# Reshaping a nanobody against a phage tail assembly chaperone-like domain-containing protein

Target sequence: MARPTQDDFAVFTTRPKISTRDNDESSPTFGQRVVRDFTDAEWDDAKASAQYEIDNWDEAQLGRIRGERDYLLQQSDWAINNDSPLSSADQASVTTWRQELRDLPTSEADVADIVIPACPVSGVVDR

Starting nanobody: QVQLVESGGGLVQPGRSLRLSCAASGYPFYIYQMAWYRQAPGKQRELVASIILNTLIEYADSVKGRFTISRDNGKNTVYLQMNSLKPEDTAVYYCNVNLDEYWGQGTQVTVSS

The predicted pose of the binder on its target:
Amino acid sequence: MARPTQDDFAVFTTRPKISTRDNDESSPTFGQRVVRDFTDAEWDDAKASAQYEIDNWDEAQLGRIRGERDYLLQQSDWAINNDSPLSSADQASVTTWRQELRDLPTSEADVADIVIPACPVSGVVDR
Amino acid sequence: QVQLVESGGGLVQPGRSLRLSCAASGYPFYIYQMAWYRQAPGKQRELVASIILNTLIEYADSVKGRFTISRDNGKNTVYLQMNSLKPEDTAVYYCNVNLDEYWGQGTQVTVSS
Repeated sequence: MARPTQDDFAVFTTRPKISTRDNDESSPTFGQRVVRDFTDAEWDDAKASAQYEIDNWDEAQLGRIRGERDYLLQQSDWAINNDSPLSSADQASVTTWRQELRDLPTSEADVADIVIPACPVSGVVDR
Repeated sequence: QVQLVESGGGLVQPGRSLRLSCAASGYPFYIYQMAWYRQAPGKQRELVASIILNTLIEYADSVKGRFTISRDNGKNTVYLQMNSLKPEDTAVYYCNVNLDEYWGQGTQVTVSS
């Protein structure tokens, strides 16, 4: 998954529009929802928020990777317990894959290059 | 490649509460507006609540004081806390992100004795 840059966010070059209630009592659309441009202050705030997301992306991505790893480990616990219906060969494959998951995220890999390995045995996880 | 997943709907008795959730996933995009709409059978879809830039909040008149929209800090998740539910609140509730740009599949809310 690639790191975001400003080019990925239209907000840095294009003023957003919002839909909001018209509160001007003299307006022919008073009380109705209308589409208007962001004010300059709103646009500045939006750019700052998007920039914050860019600046903090690696930490957020690590959280997503850890969450998926933990989910897949939990969902595959049945496959390697004593009562598993899987063959010895399939249990060995799942065990190896689970170790690859436990090793994520690697401290030396670029976060953008981390790939969560697929389970080698069909039907063990829902993904 | 933005996906919206609504959850928290169900069948409840009048006067009870439900909490709807909408999680936006997919990347990259910037969310500046999140909203809940609802559509009852045979009726047009209507705005229920919207939150813009985490500060401007609007409600339909029929839900003011009963429903509360909020956005989870640091996440792309919006909630609708629905208190004092009435039979007329029965509808499919849809999550919307960035004006009409992204829509969820909807979650059914049914208020019935």

The site combined the target's helical surfaces around Phe9 and Ala46 to Glu53, a loop carrying Pro16, and a strand from Lys17 to Arg21, with Arg33 nearby. The nanobody's CDR1 loop initially faced the helices and Pro16, while CDR2 and CDR3 met the strand.

All structures and binding changes here were computed, and none was checked by experiment. Numbering runs sequentially along each chain, not by an antibody scheme. Every change was to the nanobody, and each step was built on and compared with the best design so far.

## Step 1: Proline 28 to methionine, glutamine 33 to threonine

This pair ranked far lower. In CDR1, Pro28 had rested against the target's Asp8 and Phe9, while Gln33 only grazed the strand. The variant could not be placed reliably, leaving the cause unclear.

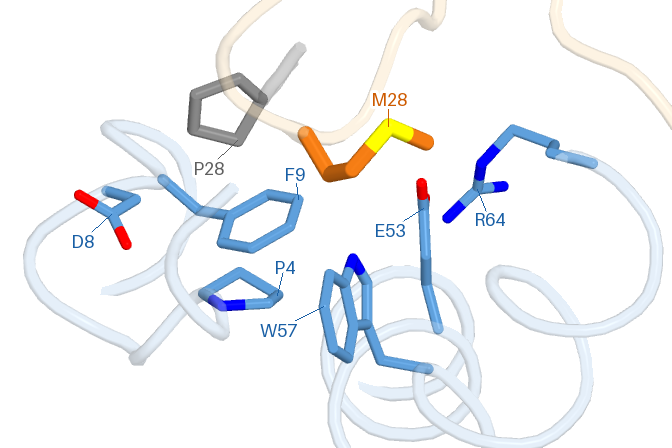
Proline 28 to methionine near target Asp8 and Phe9, with the old side chain gray, the new one orange and target residues blue. Each close-up shows one of several predicted models, with close polar atoms joined by dashes; only those that persist from model to model count as bonds in the text.

## Step 2: Phenylalanine 29 to leucine, tyrosine 30 to serine

The predicted effect was about neutral. Binder position 29 stayed peripheral, while serine gave up tyrosine's packing against target Phe9, Ala46, Ser49 and Ala50. That ring apparently contributed less than its contacts suggested. Neither change was kept.

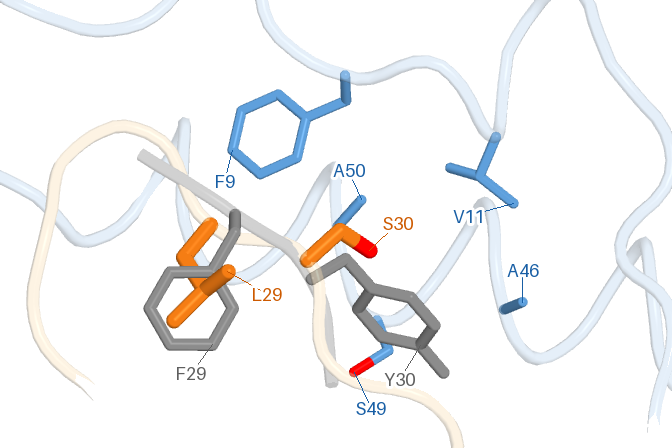
Phenylalanine 29 to leucine and tyrosine 30 to serine, near target Phe9 and Ala46.

## Step 3: Leucine 53 to proline, leucine 99 to proline

The modelled interaction got stronger, and both prolines were kept. In CDR3, Pro99 covered target Lys17, Ile18 and Ser19, where leucine had reached only Ser19. In CDR2, Pro53 largely withdrew from target Phe38 and Glu42.

The nanobody also shifted, its Tyr30 gaining a hydrogen bond to target Glu53. Proline's rigid ring may have steadied CDR3 against the strand, though either change could have helped.

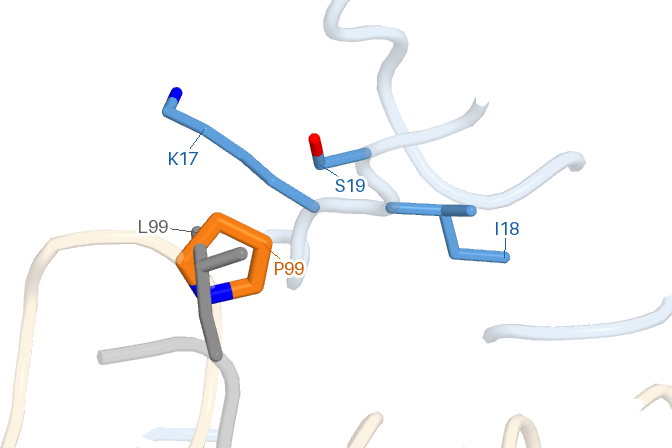
Leucine 99 to proline beside target Lys17, Ile18 and Ser19.

## Step 4: Tyrosine 27 to arginine, glutamate 58 to methionine, tyrosine 102 to arginine

These changes were expected to hurt badly, and no dependable pose emerged. Methionine could not reproduce the salt bridge from CDR2's Glu58 to target Arg33. Replacing Tyr27, which lay against target Asp8 and Phe9, may also have mattered; binder Tyr102 had been marginal.

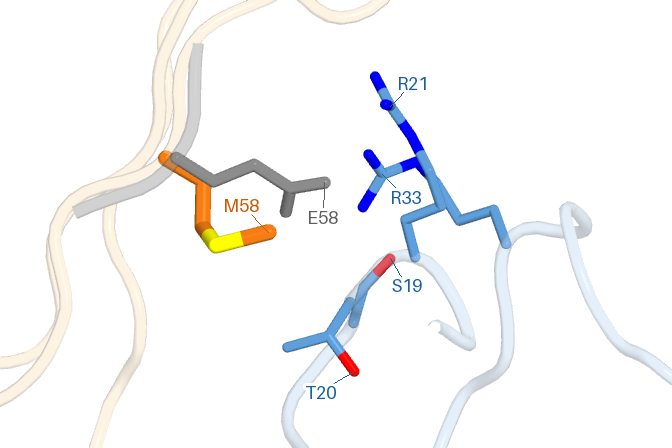
Glutamate 58 to methionine, overlaid on the earlier pose, near target Arg21 and Arg33.

## Step 5: Proline 28 to alanine, tyrosine 32 to serine

The predicted effect was strongly negative. Binder Pro28 had contacted target Phe9 and Glu53, and binder Tyr32 had leaned on target Pro16. Shrinking both plausibly removed too much CDR1 packing, although the variant's placement was too uncertain to tell.

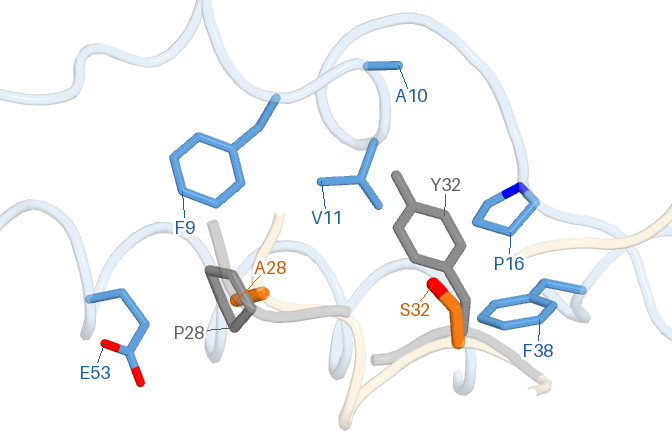
Proline 28 to alanine and tyrosine 32 to serine, overlaid on the earlier pose, near target Phe9 and Pro16.

## Step 6: Glutamate 58 to aspartate, proline 99 to leucine

The design ranked much lower. Both positions kept their partners, but CDR3's Asn98 lost its packing with target Pro16 and its hydrogen bond to the Lys17 backbone. Other contacts appeared, so these losses do not clearly explain so large a drop.

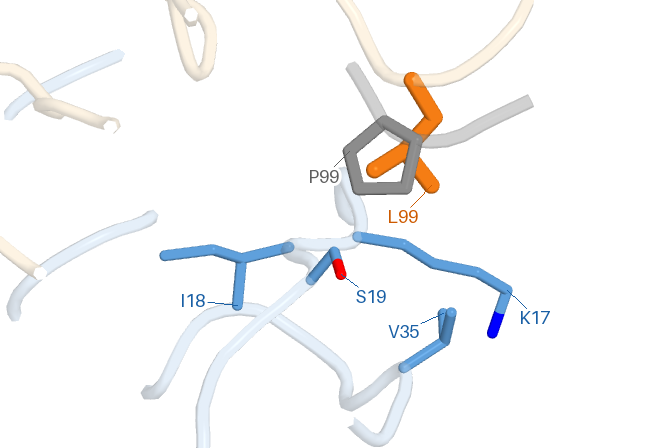
Proline 99 to leucine beside target Lys17, Ile18 and Ser19.

## Step 7: Glutamine 33 to tyrosine, proline 99 to methionine

The modelled interaction became far weaker, with no trustworthy pose. Binder Gln33 had hydrogen-bonded to the backbone of target Ser19, and binder Pro99 lay along the same strand. Larger side chains may have crowded this close approach.

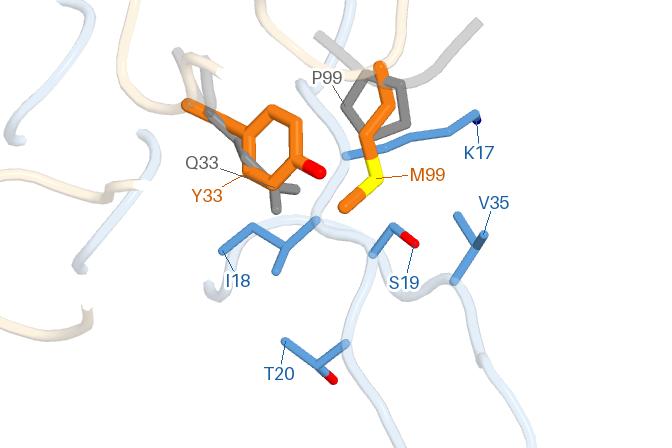
Glutamine 33 to tyrosine and proline 99 to methionine, overlaid on the earlier pose, near target Ile18 and Ser19.

## Step 8: Tyrosine 27 to lysine, proline 28 to asparagine, tyrosine 30 to serine

The predicted effect was positive, and all three changes carried forward. Lys27 hydrogen-bonded to the backbone of target Asp7, and Asn28 made backbone-to-backbone bonds with target Asp8 and Ala10. Ser30 made no lasting contact, giving up the bond to target Glu53.

Unlike proline, asparagine has a backbone NH to donate, which may have helped CDR1 settle. The binder's Phe29, Ile31 and Tyr32 all gained contacts.

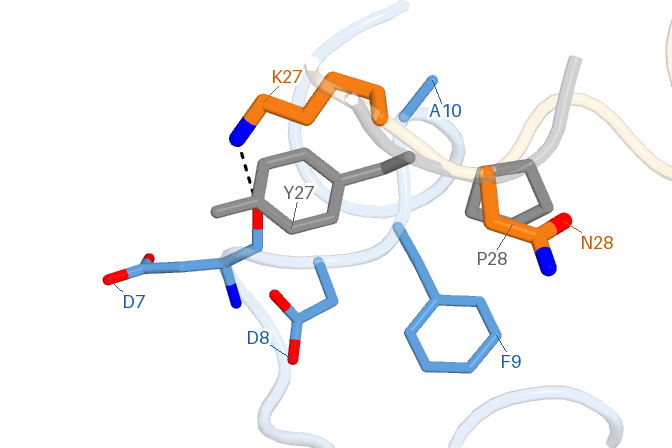
Tyrosine 27 to lysine and proline 28 to asparagine near target Asp7 to Ala10, with the old binder overlaid on the new pose.

## Step 9: Lysine 27 to isoleucine, asparagine 28 to isoleucine

The ranking hardly moved, and the pair was not adopted. Both positions lost their hydrogen bonds, but Ile28 nestled against target Phe9, Ala50 and Glu53. New packing here and elsewhere may have offset the loss.

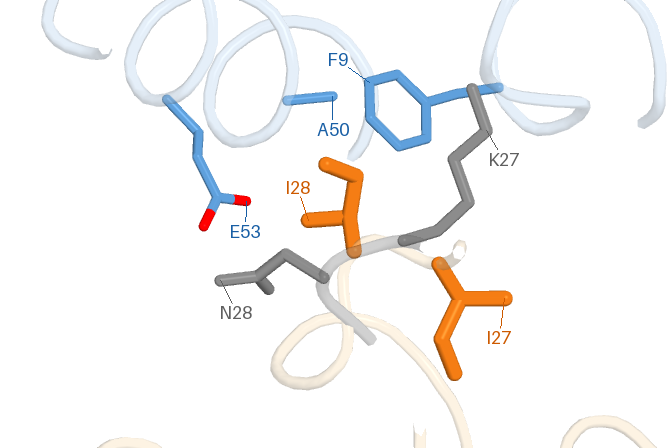
Lysine 27 and asparagine 28 to isoleucine near target Phe9, Ala50 and Glu53, with the old binder overlaid on the new pose.

## Step 10: Tyrosine 32 to tryptophan, proline 99 to phenylalanine

This variant ranked lower. Trp32 packed broadly but lacked tyrosine's hydrogen bonds to the backbone of target Ala10, Val11 and Thr14. Phe99 traded target Ile18 for Val35, and binder Asn28 lost a backbone bond. The larger rings may have disturbed the fit.

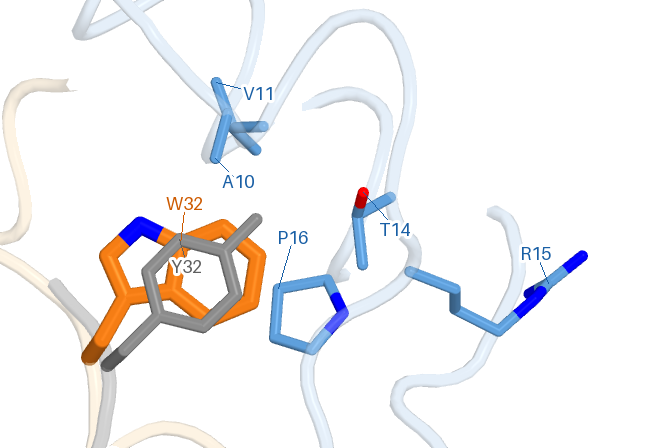
Tyrosine 32 to tryptophan among target Ala10, Val11, Thr14 and Pro16.

## Step 11: Asparagine 28 to lysine, glutamine 33 to leucine, asparagine 98 to aspartate

Together these were expected to hurt greatly. Lys28 preserved the backbone pairing, but nonpolar Leu33 lost the hydrogen bond to target Ser19. Asp98 gained a salt bridge to target Lys17 while losing contact with Arg15 and Pro16. Neutral amides may suit this exposed backbone because they both donate and accept hydrogen bonds.

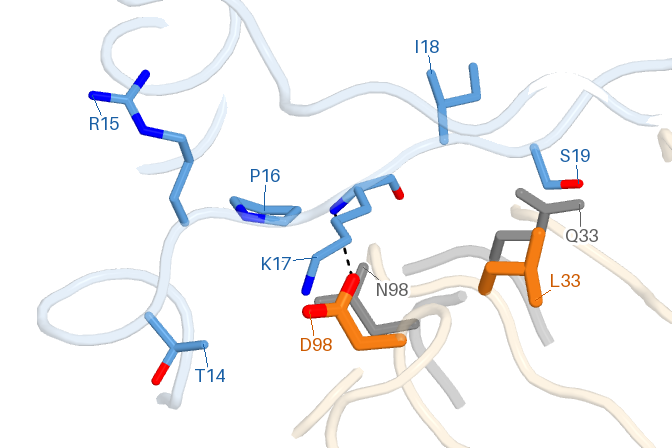
Glutamine 33 to leucine and asparagine 98 to aspartate along target Thr14 to Ser19.

## Step 12: Glycine 26 to glutamate, tyrosine 32 to leucine

The modelled interaction weakened. In CDR1, Glu26 merely brushed target Asp8. Leu32 still met target Pro16 but no longer Ala10, Val11 or Thr14, suggesting that leucine could not span the patch as a ring did.

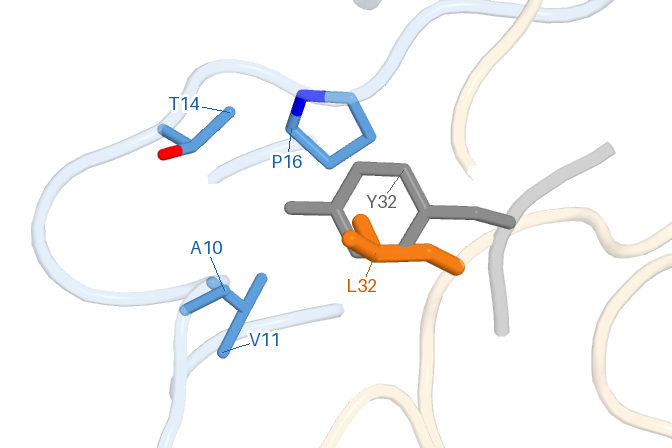
Tyrosine 32 to leucine among target Ala10, Val11, Thr14 and Pro16.

## Step 13: Glutamine 33 to glutamate, asparagine 98 to aspartate

The result ranked far lower and could not be positioned with confidence. The two amides had bonded to the target backbone at Arg15, Lys17 and Ser19. Their charged counterparts have similar shapes but cannot donate hydrogen bonds, a plausible reason for the decline.

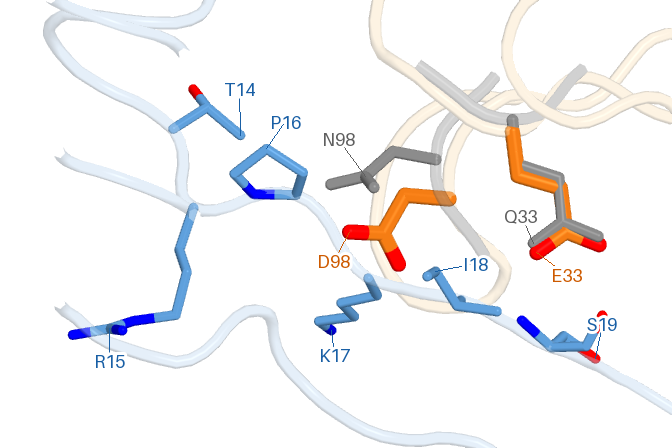
Glutamine 33 to glutamate and asparagine 98 to aspartate, overlaid on the earlier pose, along target Thr14 to Ser19.

## Step 14: Isoleucine 31 to glutamate, glutamate 58 to arginine

The predicted effect was sharply negative, and the pose was unresolved. Arg58 would bring a positive charge toward target Arg33, while Glu31 would put an acid where isoleucine had met nonpolar target Val11 and Pro16. Either mismatch could have been responsible.

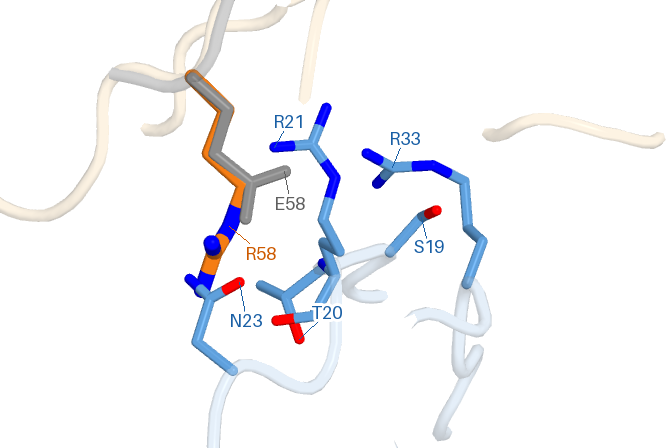
Glutamate 58 to arginine, overlaid on the earlier pose, near target Arg21 and Arg33.

## Step 15: Isoleucine 31 to histidine, asparagine 98 to lysine, aspartate 100 to glutamate

This combination made the modelled interaction much weaker. The nanobody shifted, with His31 meeting target Ala46 instead of Val11 and Pro16. Lys98 and Glu100 held no stable contacts, and Pro99 lost target Ile18 and Ser19, suggesting that CDR3 had peeled from the strand.

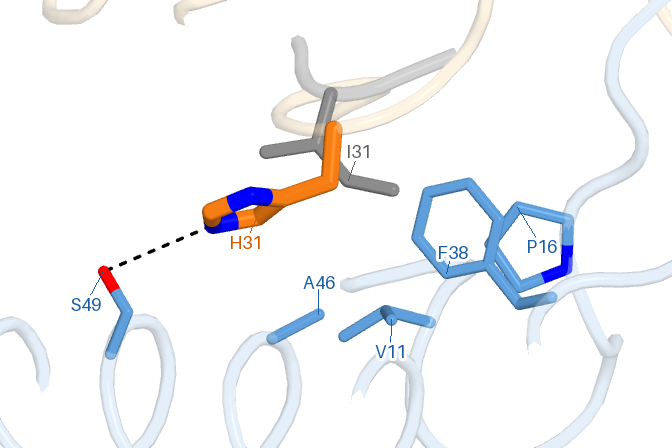
Isoleucine 31 to histidine near target Val11, Pro16 and Ala46.

## Step 16: Lysine 27 to tyrosine, isoleucine 31 to tyrosine

These changes were expected to make little difference and were not kept. Tyr31 reached the target helix, hydrogen-bonding to the backbone of Ser49 and Ala50, but Tyr27 lost the bond to target Asp7. Gains and losses may have cancelled.

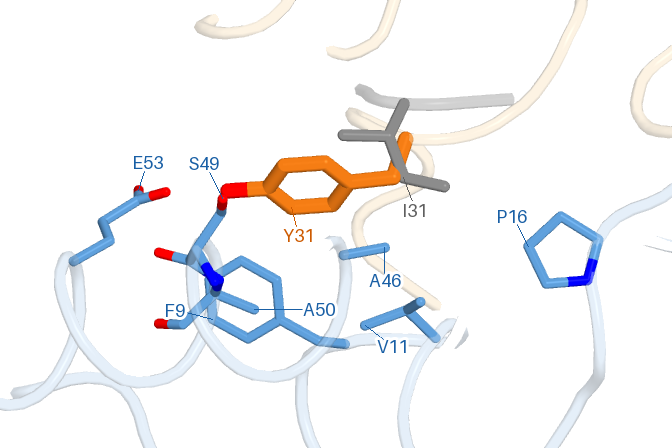
Isoleucine 31 to tyrosine near target Val11, Ser49 and Ala50.

## Step 17: Isoleucine 31 to arginine, tyrosine 32 to phenylalanine

This pair was expected to help and became the best design so far. Arg31 lay against target Val11, Ala46 and Ala50, hydrogen-bonded to Ser49 and formed a salt bridge with Glu53. Its long stem and charged tip seemed suited to a nonpolar patch bordered by an acid.

Phe32 packed against target Ala10, Val11, Thr14 and Pro16 without tyrosine's hydrogen bonds, suggesting that the ring mattered more than the hydroxyl.

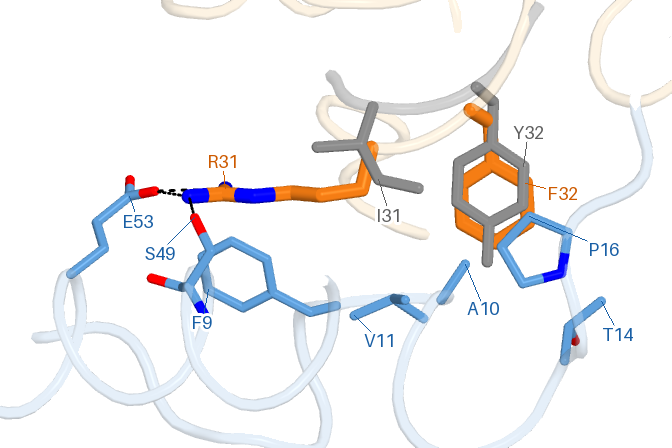
Isoleucine 31 to arginine and tyrosine 32 to phenylalanine near target Val11, Pro16, Ser49 and Glu53.

## Step 18: Asparagine 28 to histidine, phenylalanine 32 to serine

The ranking fell steeply. His28 maintained the backbone pairing, but Ser32 lost the ring's contacts, the pose shifted, and binder Arg31 slipped off target Val11 and Ala50. As in step 5, the missing ring was a likely contributor.

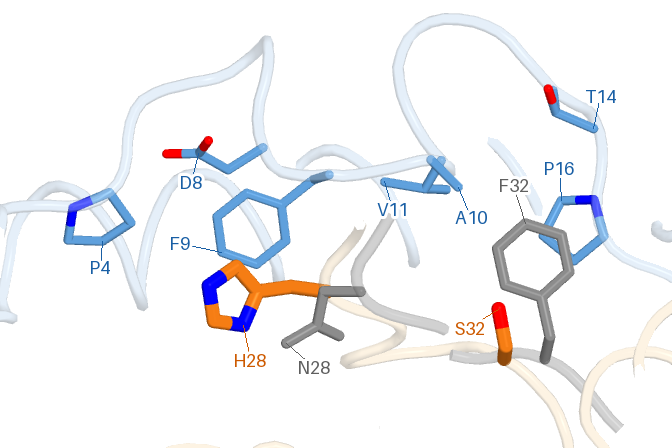
Asparagine 28 to histidine and phenylalanine 32 to serine near target Asp8, Ala10 and Pro16.

## The resulting design

The overall best came from step 17 and ranked far higher than the start, with a confidently predicted interface. It carried Pro53 and Pro99 from step 3, Lys27, Asn28 and Ser30 from step 8, and Arg31 and Phe32 from step 17.

Final sequence: QVQLVESGGGLVQPGRSLRLSCAASGKNFSRFQMAWYRQAPGKQRELVASIIPNTLIEYADSVKGRFTISRDNGKNTVYLQMNSLKPEDTAVYYCNVNPDEYWGQGTQVTVSS

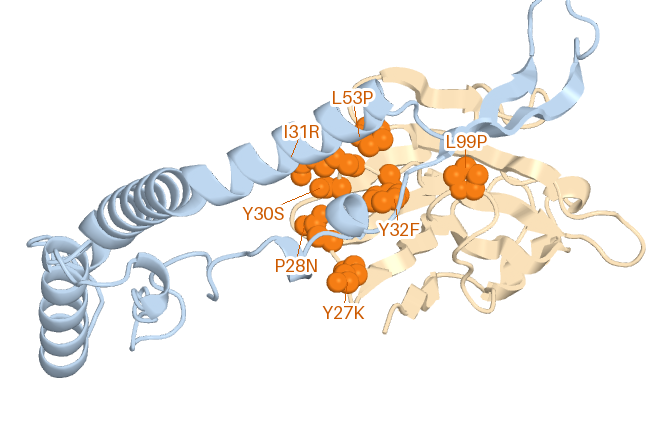
The final complex, with the target pale blue, the binder pale orange and side chains that differ from the start as orange spheres.

## What this target wants from a binder

Changes always came in groups, so preferences at single positions remain inferences. In CDR1, the predictions favored phenylalanine or tyrosine at 32, against target Ala10, Val11 and Pro16, and arginine at 31, reaching target Ser49 and Glu53. They also favored backbone pairing from position 28 to target Asp8 and Ala10, although a hydrophobic alternative ranked similarly. Position 30 needed no large side chain.

Along the target strand, the predictions favored neutral amides at binder positions 33 and 98, compact proline at 99, and glutamate at 58 opposite target Arg33. They argued against serine, leucine or tryptophan at 32, acids in place of those amides, bulky residues at 99, and removing or reversing the charge at 58.